The toxin RelE from Leptospira poses a mixed chemical problem at this site. A strand offers backbone hydrogen bonds, while the neighboring helices present both nonpolar and charged side chains, and a binder must make up for the water it displaces from polar groups. The binder here is a 70-residue miniprotein. All structures and binding changes are computed predictions, with none measured at the bench.

Target sequence: MKRIFIHLSDFDLFWKKAGLEDEELKKLQEFLLENPKYGPVIKGSNGIRKIRWKKKGIGKSGGVRVFYLDIEEFSVLFLITLLEKNDKENLSKKELVVLAELVTSLKELIQSKRVQHEKRK

Starting binder: MNFGPRIYIGLEPVPPKFKEKDLKKAKKAVKEYEKAAEEGEDEDKIAKKKLKVQKEYLKIVIDFLEKLLQ

This is the structural model for those sequences.
Amino acid sequence: MKRIFIHLSDFDLFWKKAGLEDEELKKLQEFLLENPKYGPVIKGSNGIRKIRWKKKGIGKSGGVRVFYLDIEEFSVLFLITLLEKNDKENLSKKELVVLAELVTSLKELIQSKRVQHEKRK
Amino acid sequence: MNFGPRIYIGLEPVPPKFKEKDLKKAKKAVKEYEKAAEEGEDEDKIAKKKLKVQKEYLKIVIDFLEKLLQ
Repeated sequence: MKRIFIHLSDFDLFWKKAGLEDEELKKLQEFLLENPKYGPVIKGSNGIRKIRWKKKGIGKSGGVRVFYLDIEEFSVLFLITLLEKNDKENLSKKELVVLAELVTSLKELIQSKRVQHEKRK
Repeated sequence: MNFGPRIYIGLEPVPPKFKEKDLKKAKKAVKEYEKAAEEGEDEDKIAKKKLKVQKEYLKIVIDFLEKLLQ
């Protein structure tokens, strides 16, 4: 089964604002396909991972912090949001609470569908 | 402007097809979020309304994906 990427609107907006193009996005997607658990899980996020992604190109330096959720059981990876180096390094506590609630709701919905659908492993 | 998530199966983008009735709640949530941001409501209230937008679209996307993959 192919892995599905779901890009939340904040991710797409901020990716473009960081000056990153679709070709670099495909490189990120390919990396996460091969290394979905590379980023450590953020404490209190119910599974959101953070990785550093370096900007490539002339005159670019630093990078972005990419926040994503990999739901292996459903073969889905959510690209949630990102922060630029010159912004803040981590999501705020309030942002984490909100996103953790979203993740819990997603996991419950997906778990419910998996139990109903699963006939053997 | 565009609040719906983008979907890729593998590395190929998939234009989602949503029924208008399913979009109704998501579009209402977008209007409420946009109004709150425009009127300068408290940041916590704006974030909650944005979360509602995300939840409504994700419900539709997950249903769409289950139908597409089945």

In the starting model, binder R6, Y8 and G10 pair with the backbone of target H7, F5 and R3. The binder's second helix lies along the target helix running from K94 to K113 and also covers target I4 and I6. Each step applies swaps to the baseline, the best design so far.

## Step 1: K21E/E66D

K21E/E66D leaves predicted binding about the same. Binder position 21 has no lasting contact with the target in either form. The shorter D66 stays against target K113 but trades F74 for packing and a hydrogen bond with H117, possibly an even exchange. The starting design remains the baseline.

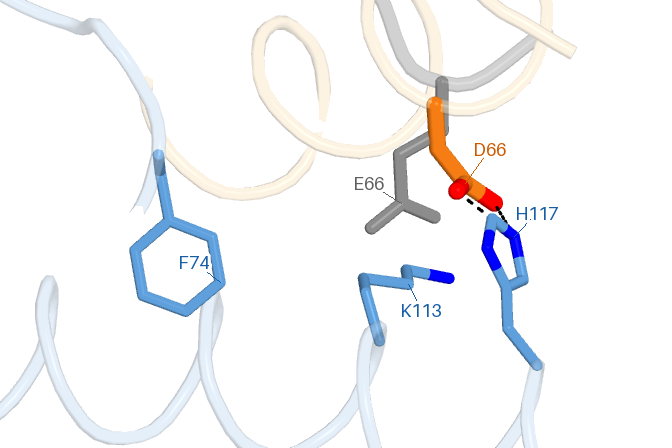
E66D near target F74, K113 and H117, with the old side chain gray, the new one orange and target residues blue. Each close-up shows one of several predicted models, with close polar atoms joined by dashes; the text counts only contacts that most of the models share.

## Step 2: P5A/Y8M/K50N

Predicted binding is weaker with P5A/Y8M/K50N, and the swaps are dropped. In the baseline, binder P5 rests on target I6 and L8, Y8 lies against target F5 and H7, and K50 forms a salt bridge with target D10. The variant cannot be placed reliably, so it is unclear which change matters.

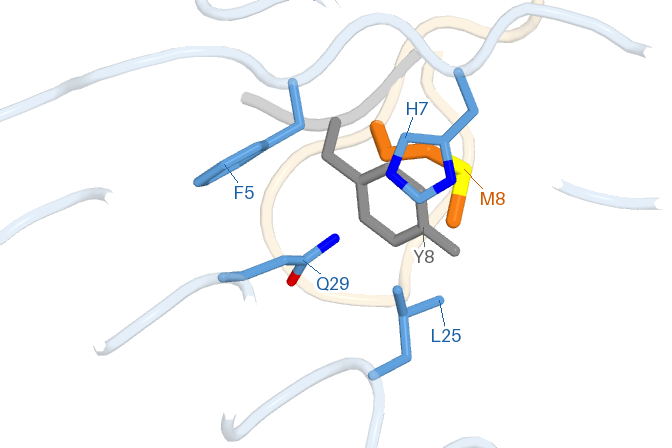
Y8M beside target F5, H7, L25 and Q29.

## Step 3: L58G/L65V/L69Q

L58G/L65V/L69Q gives stronger predicted binding and becomes the baseline. V65 retains contact with target I4 and I6, while Q69 stays on I4 and adds a hydrogen bond to the target backbone at F74. G58 gives up most of the leucine's packing, yet binder I62 now reaches target F78 and L106. Smaller side chains may let the helix settle closer, although no swap is tested alone.

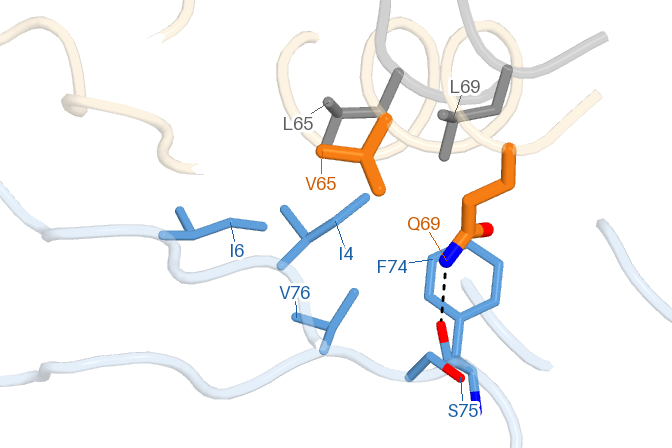
L65V/L69Q among target I4, I6, F74, S75 and V76.

## Step 4: Y8T/D63V

With Y8T/D63V, predicted binding is much weaker, so the baseline stands. Binder Y8 normally spans target F5, H7 and Q29, and D63 pairs with target K113. No dependable arrangement emerges for the variant, but threonine lacks the ring's broad surface and valine cannot form a salt bridge, so either could contribute.

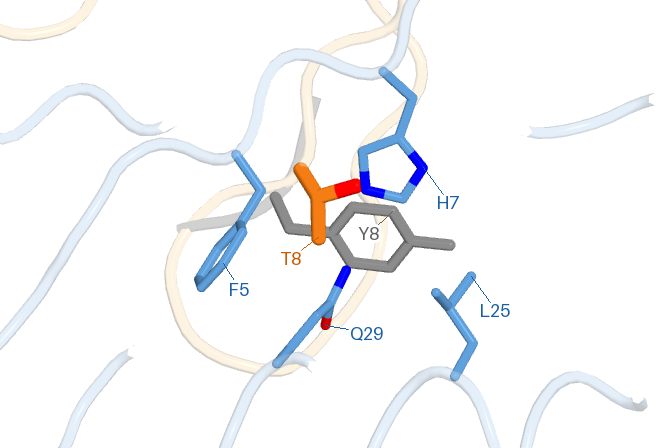
Y8T with target F5, H7, L25 and Q29.

## Step 5: R6N/V61L

R6N/V61L makes predicted binding much weaker and is discarded. N6 preserves backbone pairing with target H7, but a hydrogen bond replaces the salt bridge to target D12. L61 still touches target I6, while binder K55 loses target E101. The missing charge, or extra bulk shifting the helix, could explain the decline.

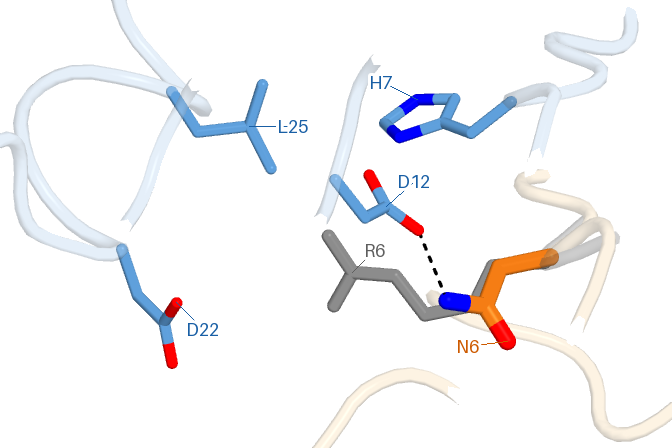
R6N near target H7, D12, D22 and L25.

## Step 6: K55N/V65R/L68F

Much weaker predicted binding follows K55N/V65R/L68F, which is not kept. Beforehand, binder K55 forms a salt bridge with target E101, V65 covers target I4 and I6, and L68 has no regular partner. The variant's position is uncertain, but a long, charged arginine plausibly fits poorly against those isoleucines.

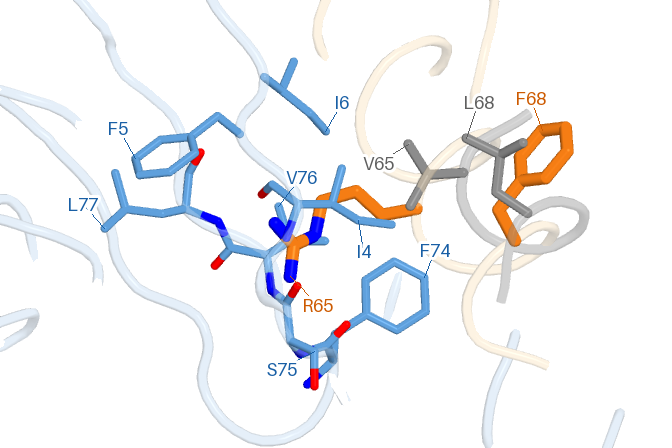
V65R/L68F overlaid on the earlier design's pose, near target I4, I6, F74 and V76.

## Step 7: P5S/R6H

P5S/R6H weakens predicted binding, leaving the baseline in place. Binder position 5 only grazes the target either way. H6 keeps the backbone pairing with target H7 and hydrogen-bonds to D12, but the salt bridge disappears. As in step 5, a largely neutral side chain may be a poorer partner for this aspartate.

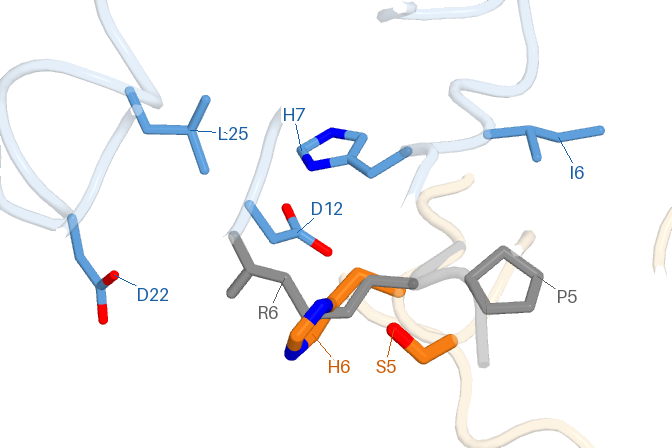
P5S/R6H alongside target I6, H7 and D12.

## Step 8: Y8L/I62L

For Y8L/I62L, predicted binding is weaker and neither swap is retained. Binder L8 keeps its backbone bond to target F5 but loses the tyrosine's packing against F5 and Q29. L62 meets the same target residues as the isoleucine, including F78, L106 and I110. The contacts point toward the lost ring, though altered shape at 62 may also matter.

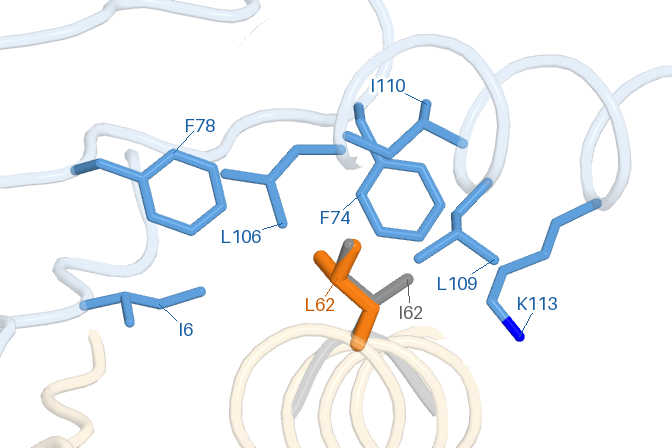
I62L among target F74, F78, L106, L109 and I110.

## Step 9: F3Y/I7S/D63A

F3Y/I7S/D63A yields much weaker predicted binding and is set aside. In the baseline, binder F3 and I7 only brush the target, whereas D63 pairs with target K113. Alanine removes that charge, and serine might destabilize the binder's strand. Without a trustworthy model of the complex, both explanations remain tentative.

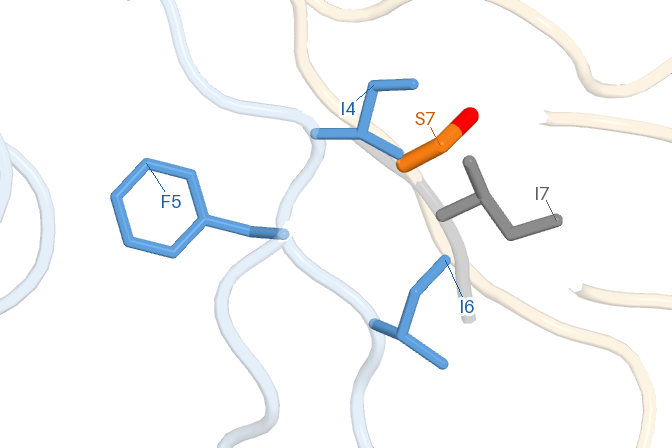
I7S next to target I4, F5 and I6.

## Step 10: I7L/V65P

Predicted binding becomes much weaker with I7L/V65P, so the baseline is unchanged. Binder I7 makes little contact, while V65 sits on target I4 and I6. The variant has no reliable placement. Proline lacks the backbone hydrogen that a helix needs, making it the likelier cause, though I7L is not excluded.

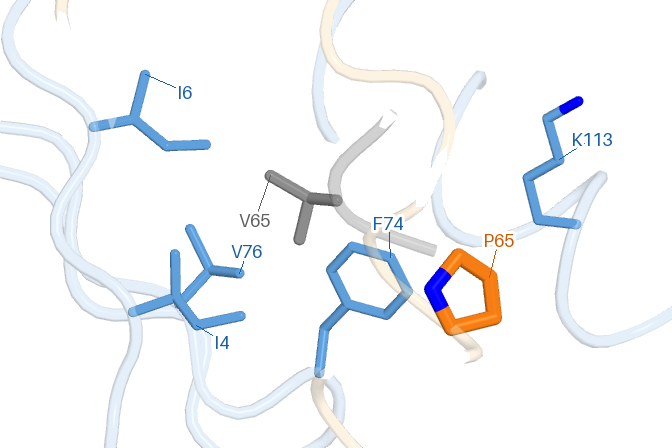
V65P superimposed on the earlier design's pose, with target I4, I6, F74 and V76.

## Step 11: F3T/R6Q/L51I

F3T/R6Q/L51I leaves predicted binding much weaker and is dropped. T3 gains a hydrogen bond to target D10, but Q6 loses the salt bridge to target D12. I51 keeps target V98 and L102 while leaving E101, and binder G10 loses its backbone pairing with target R3. Removing R6 again accompanies a decline, consistent with a role for its charge.

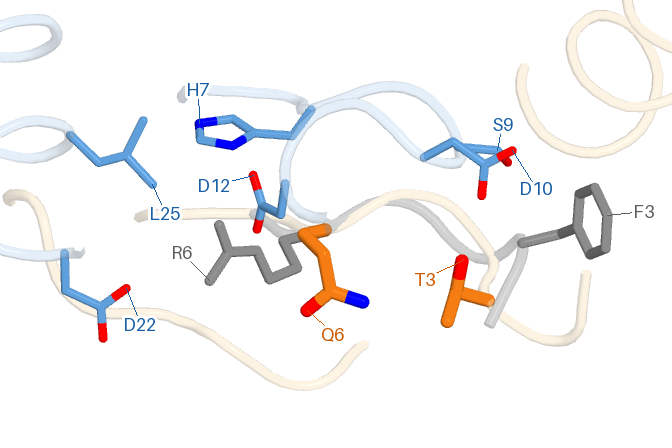
F3T/R6Q near target H7, S9, D10 and D12.

## Step 12: A47L/V61A

With A47L/V61A, predicted binding is stronger, and both swaps enter the baseline. L47 reaches target K94, which the alanine did not, and lysine's long carbon chain suits such nonpolar contact. A61 still touches target I6. Elsewhere, binder E43 pairs with target K94 and Q54 hydrogen-bonds to target S9. The gain may reflect more reach at 47, less crowding at 61, or both.

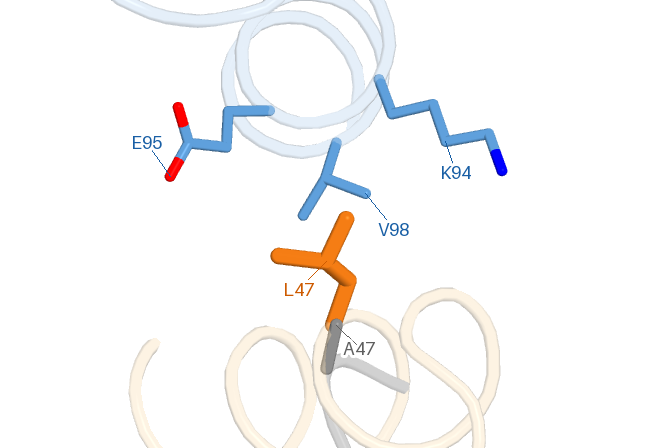
A47L beside target K94, E95 and V98.

## Step 13: L11W/I62A

L11W/I62A produces much weaker predicted binding and is not adopted. Binder L11 touches target K26, Q29, E30 and L33, but the bulky tryptophan retains only K26, and neighboring binder G10 loses its backbone pairing. Likewise, I62 contacts target F78, L106, L109 and I110, whereas alanine reaches only L109. Either loss of packing could be costly.

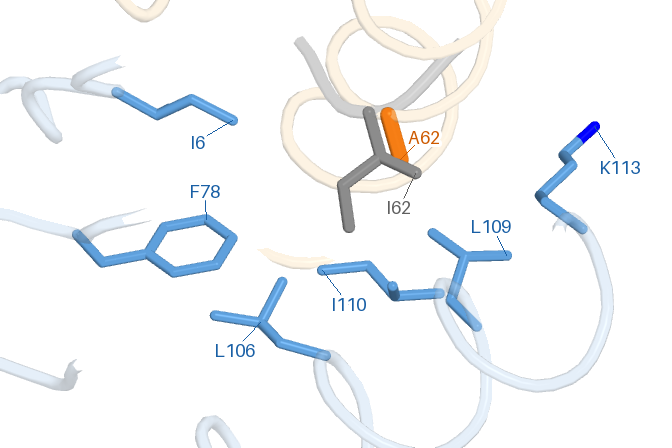
I62A with target F78, L106, L109 and I110.

## Step 14: L51D/E66Y/Q70D

Predicted binding is essentially unchanged by L51D/E66Y/Q70D, and the baseline stays. D51 loses target L102 and puts a negative charge near target E101. Y66 gives up a salt bridge to target K113 but lies against F74, K113 and H117, hydrogen-bonding to H117 and the K113 backbone. D70 also hydrogen-bonds to target H117. Gains at the helix end may offset a penalty at 51.

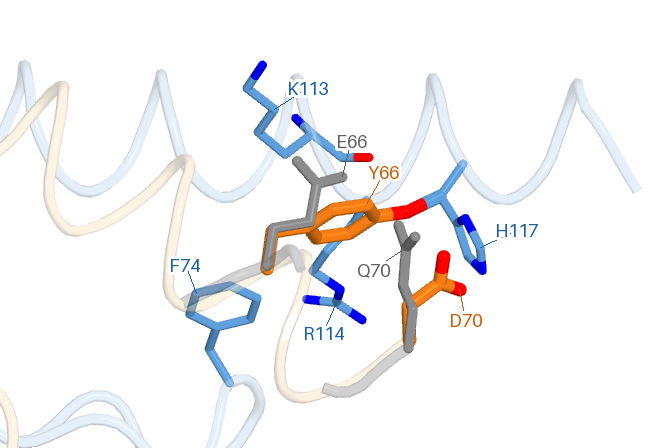
E66Y/Q70D near target F74, K113, R114 and H117.

## Step 15: A61Q/I62R

A61Q/I62R results in much weaker predicted binding and is discarded. Binder A61 faces target I6, and I62 occupies the nonpolar patch around target F78 and L106. The variant cannot be positioned with confidence, but burying larger polar or charged groups here would probably cost both space and hydration.

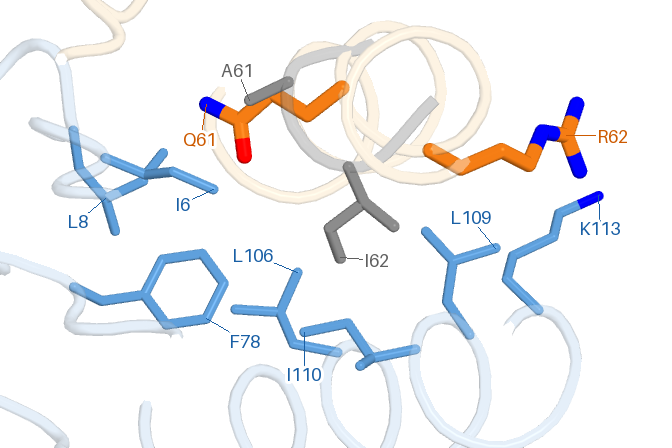
A61Q/I62R among target I6, L8, F78, L106 and I110.

## Step 16: Q54M/K59R

Q54M/K59R strengthens predicted binding and is carried forward. M54 gives up the glutamine's hydrogen bonds to target S9, keeps L102 and adds L99, a pair of leucines that suits a flexible nonpolar chain. R59 rests on target L109, as the lysine did. Binder I62 also gains target K113, and Q69 gains target M1. Methionine makes the more visible change, but the two contributions are not separated.

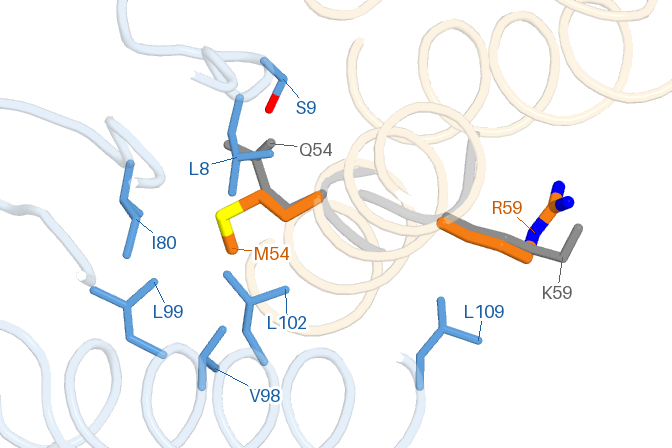
Q54M/K59R alongside target S9, L99, L102 and L109.

## Step 17: L47V/V65A

After L47V/V65A, predicted binding is weaker, so the baseline holds. V47 keeps target V98 but no longer reaches K94. A65 retains target I4 while losing I6 and F74. Binder L68 picks up target I4, apparently too little to compensate for the shortened side chains.

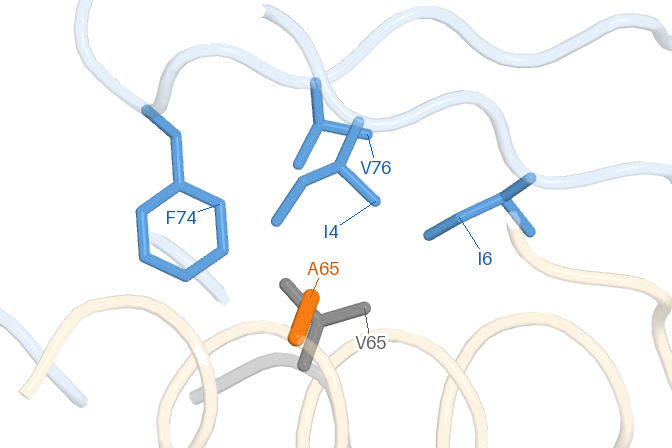
V65A next to target I4, I6, F74 and V76.

## Step 18: G4A/L11G

G4A/L11G gives weaker predicted binding and is not kept. Binder position 4 has no consistent contact in either form. G11 loses the leucine's packing against target Q29, E30 and L33. Along the binder chain, G10 loses its pairing with target R3, Y8 its packing against target F5, and R6 its salt bridge. This suggests that L11 helps anchor the whole segment.

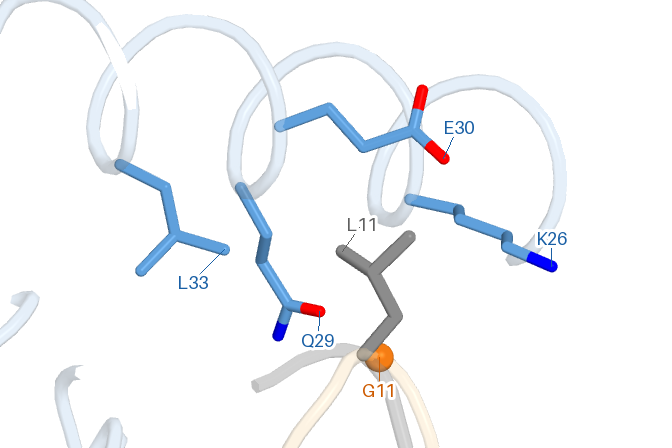
L11G near target K26, Q29, E30 and L33.

## Step 19: L11G/K48Q/E66D

Predicted binding is weaker with L11G/K48Q/E66D, and the swaps are dropped. Q48 only skims the target, and D66 stays on target K113 while adding a hydrogen bond to H117. G11 again sheds its packing, with the same losses at binder Y8 and G10. Since the pair containing E66D made little difference in step 1, L11G is the likeliest cause.

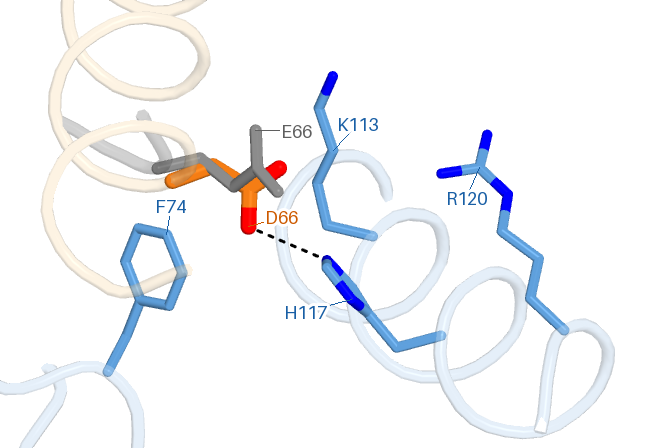
E66D with target F74, K113, H117 and R120.

## The final design

The best design is the baseline from step 16, carrying A47L/Q54M/L58G/K59R/V61A/L65V/L69Q. Its predicted binding is much stronger than that of the start, and its interface is modelled with confidence.

Final binder: MNFGPRIYIGLEPVPPKFKEKDLKKAKKAVKEYEKAAEEGEDEDKILKKKLKVMKEYGRIAIDFVEKLQQ

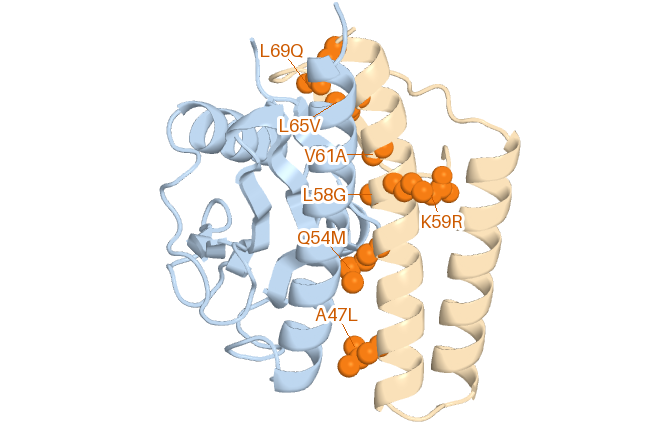
The final complex, with the target pale blue, the binder pale orange and side chains that differ from the start as orange spheres.

Because every step combines swaps, preferences at single positions are inferences. Along the target strand, the predictions favor backbone pairing through binder positions 6, 8 and 10. They also favor arginine at 6 opposite target D12, an aromatic tyrosine at 8 over target F5 and H7, and a medium nonpolar leucine at 11 near target L33.

On the binder helix, they favor isoleucine at 62 against target F78, L106, L109 and I110, with small residues at 58 and 61 and valine at 65. Nonpolar L47, L51 and M54 extend the packing, Q69 bonds to the target backbone, and acidic residues at 43, 44 and 63 meet target K94 and K113. Binder positions 66 and 70 appear more tolerant. The predictions argue against neutralizing R6 or D63, removing the Y8 ring, greatly resizing L11, trimming I62, adding bulk at 61, placing charge at 62 or 65, or interrupting the helix with proline.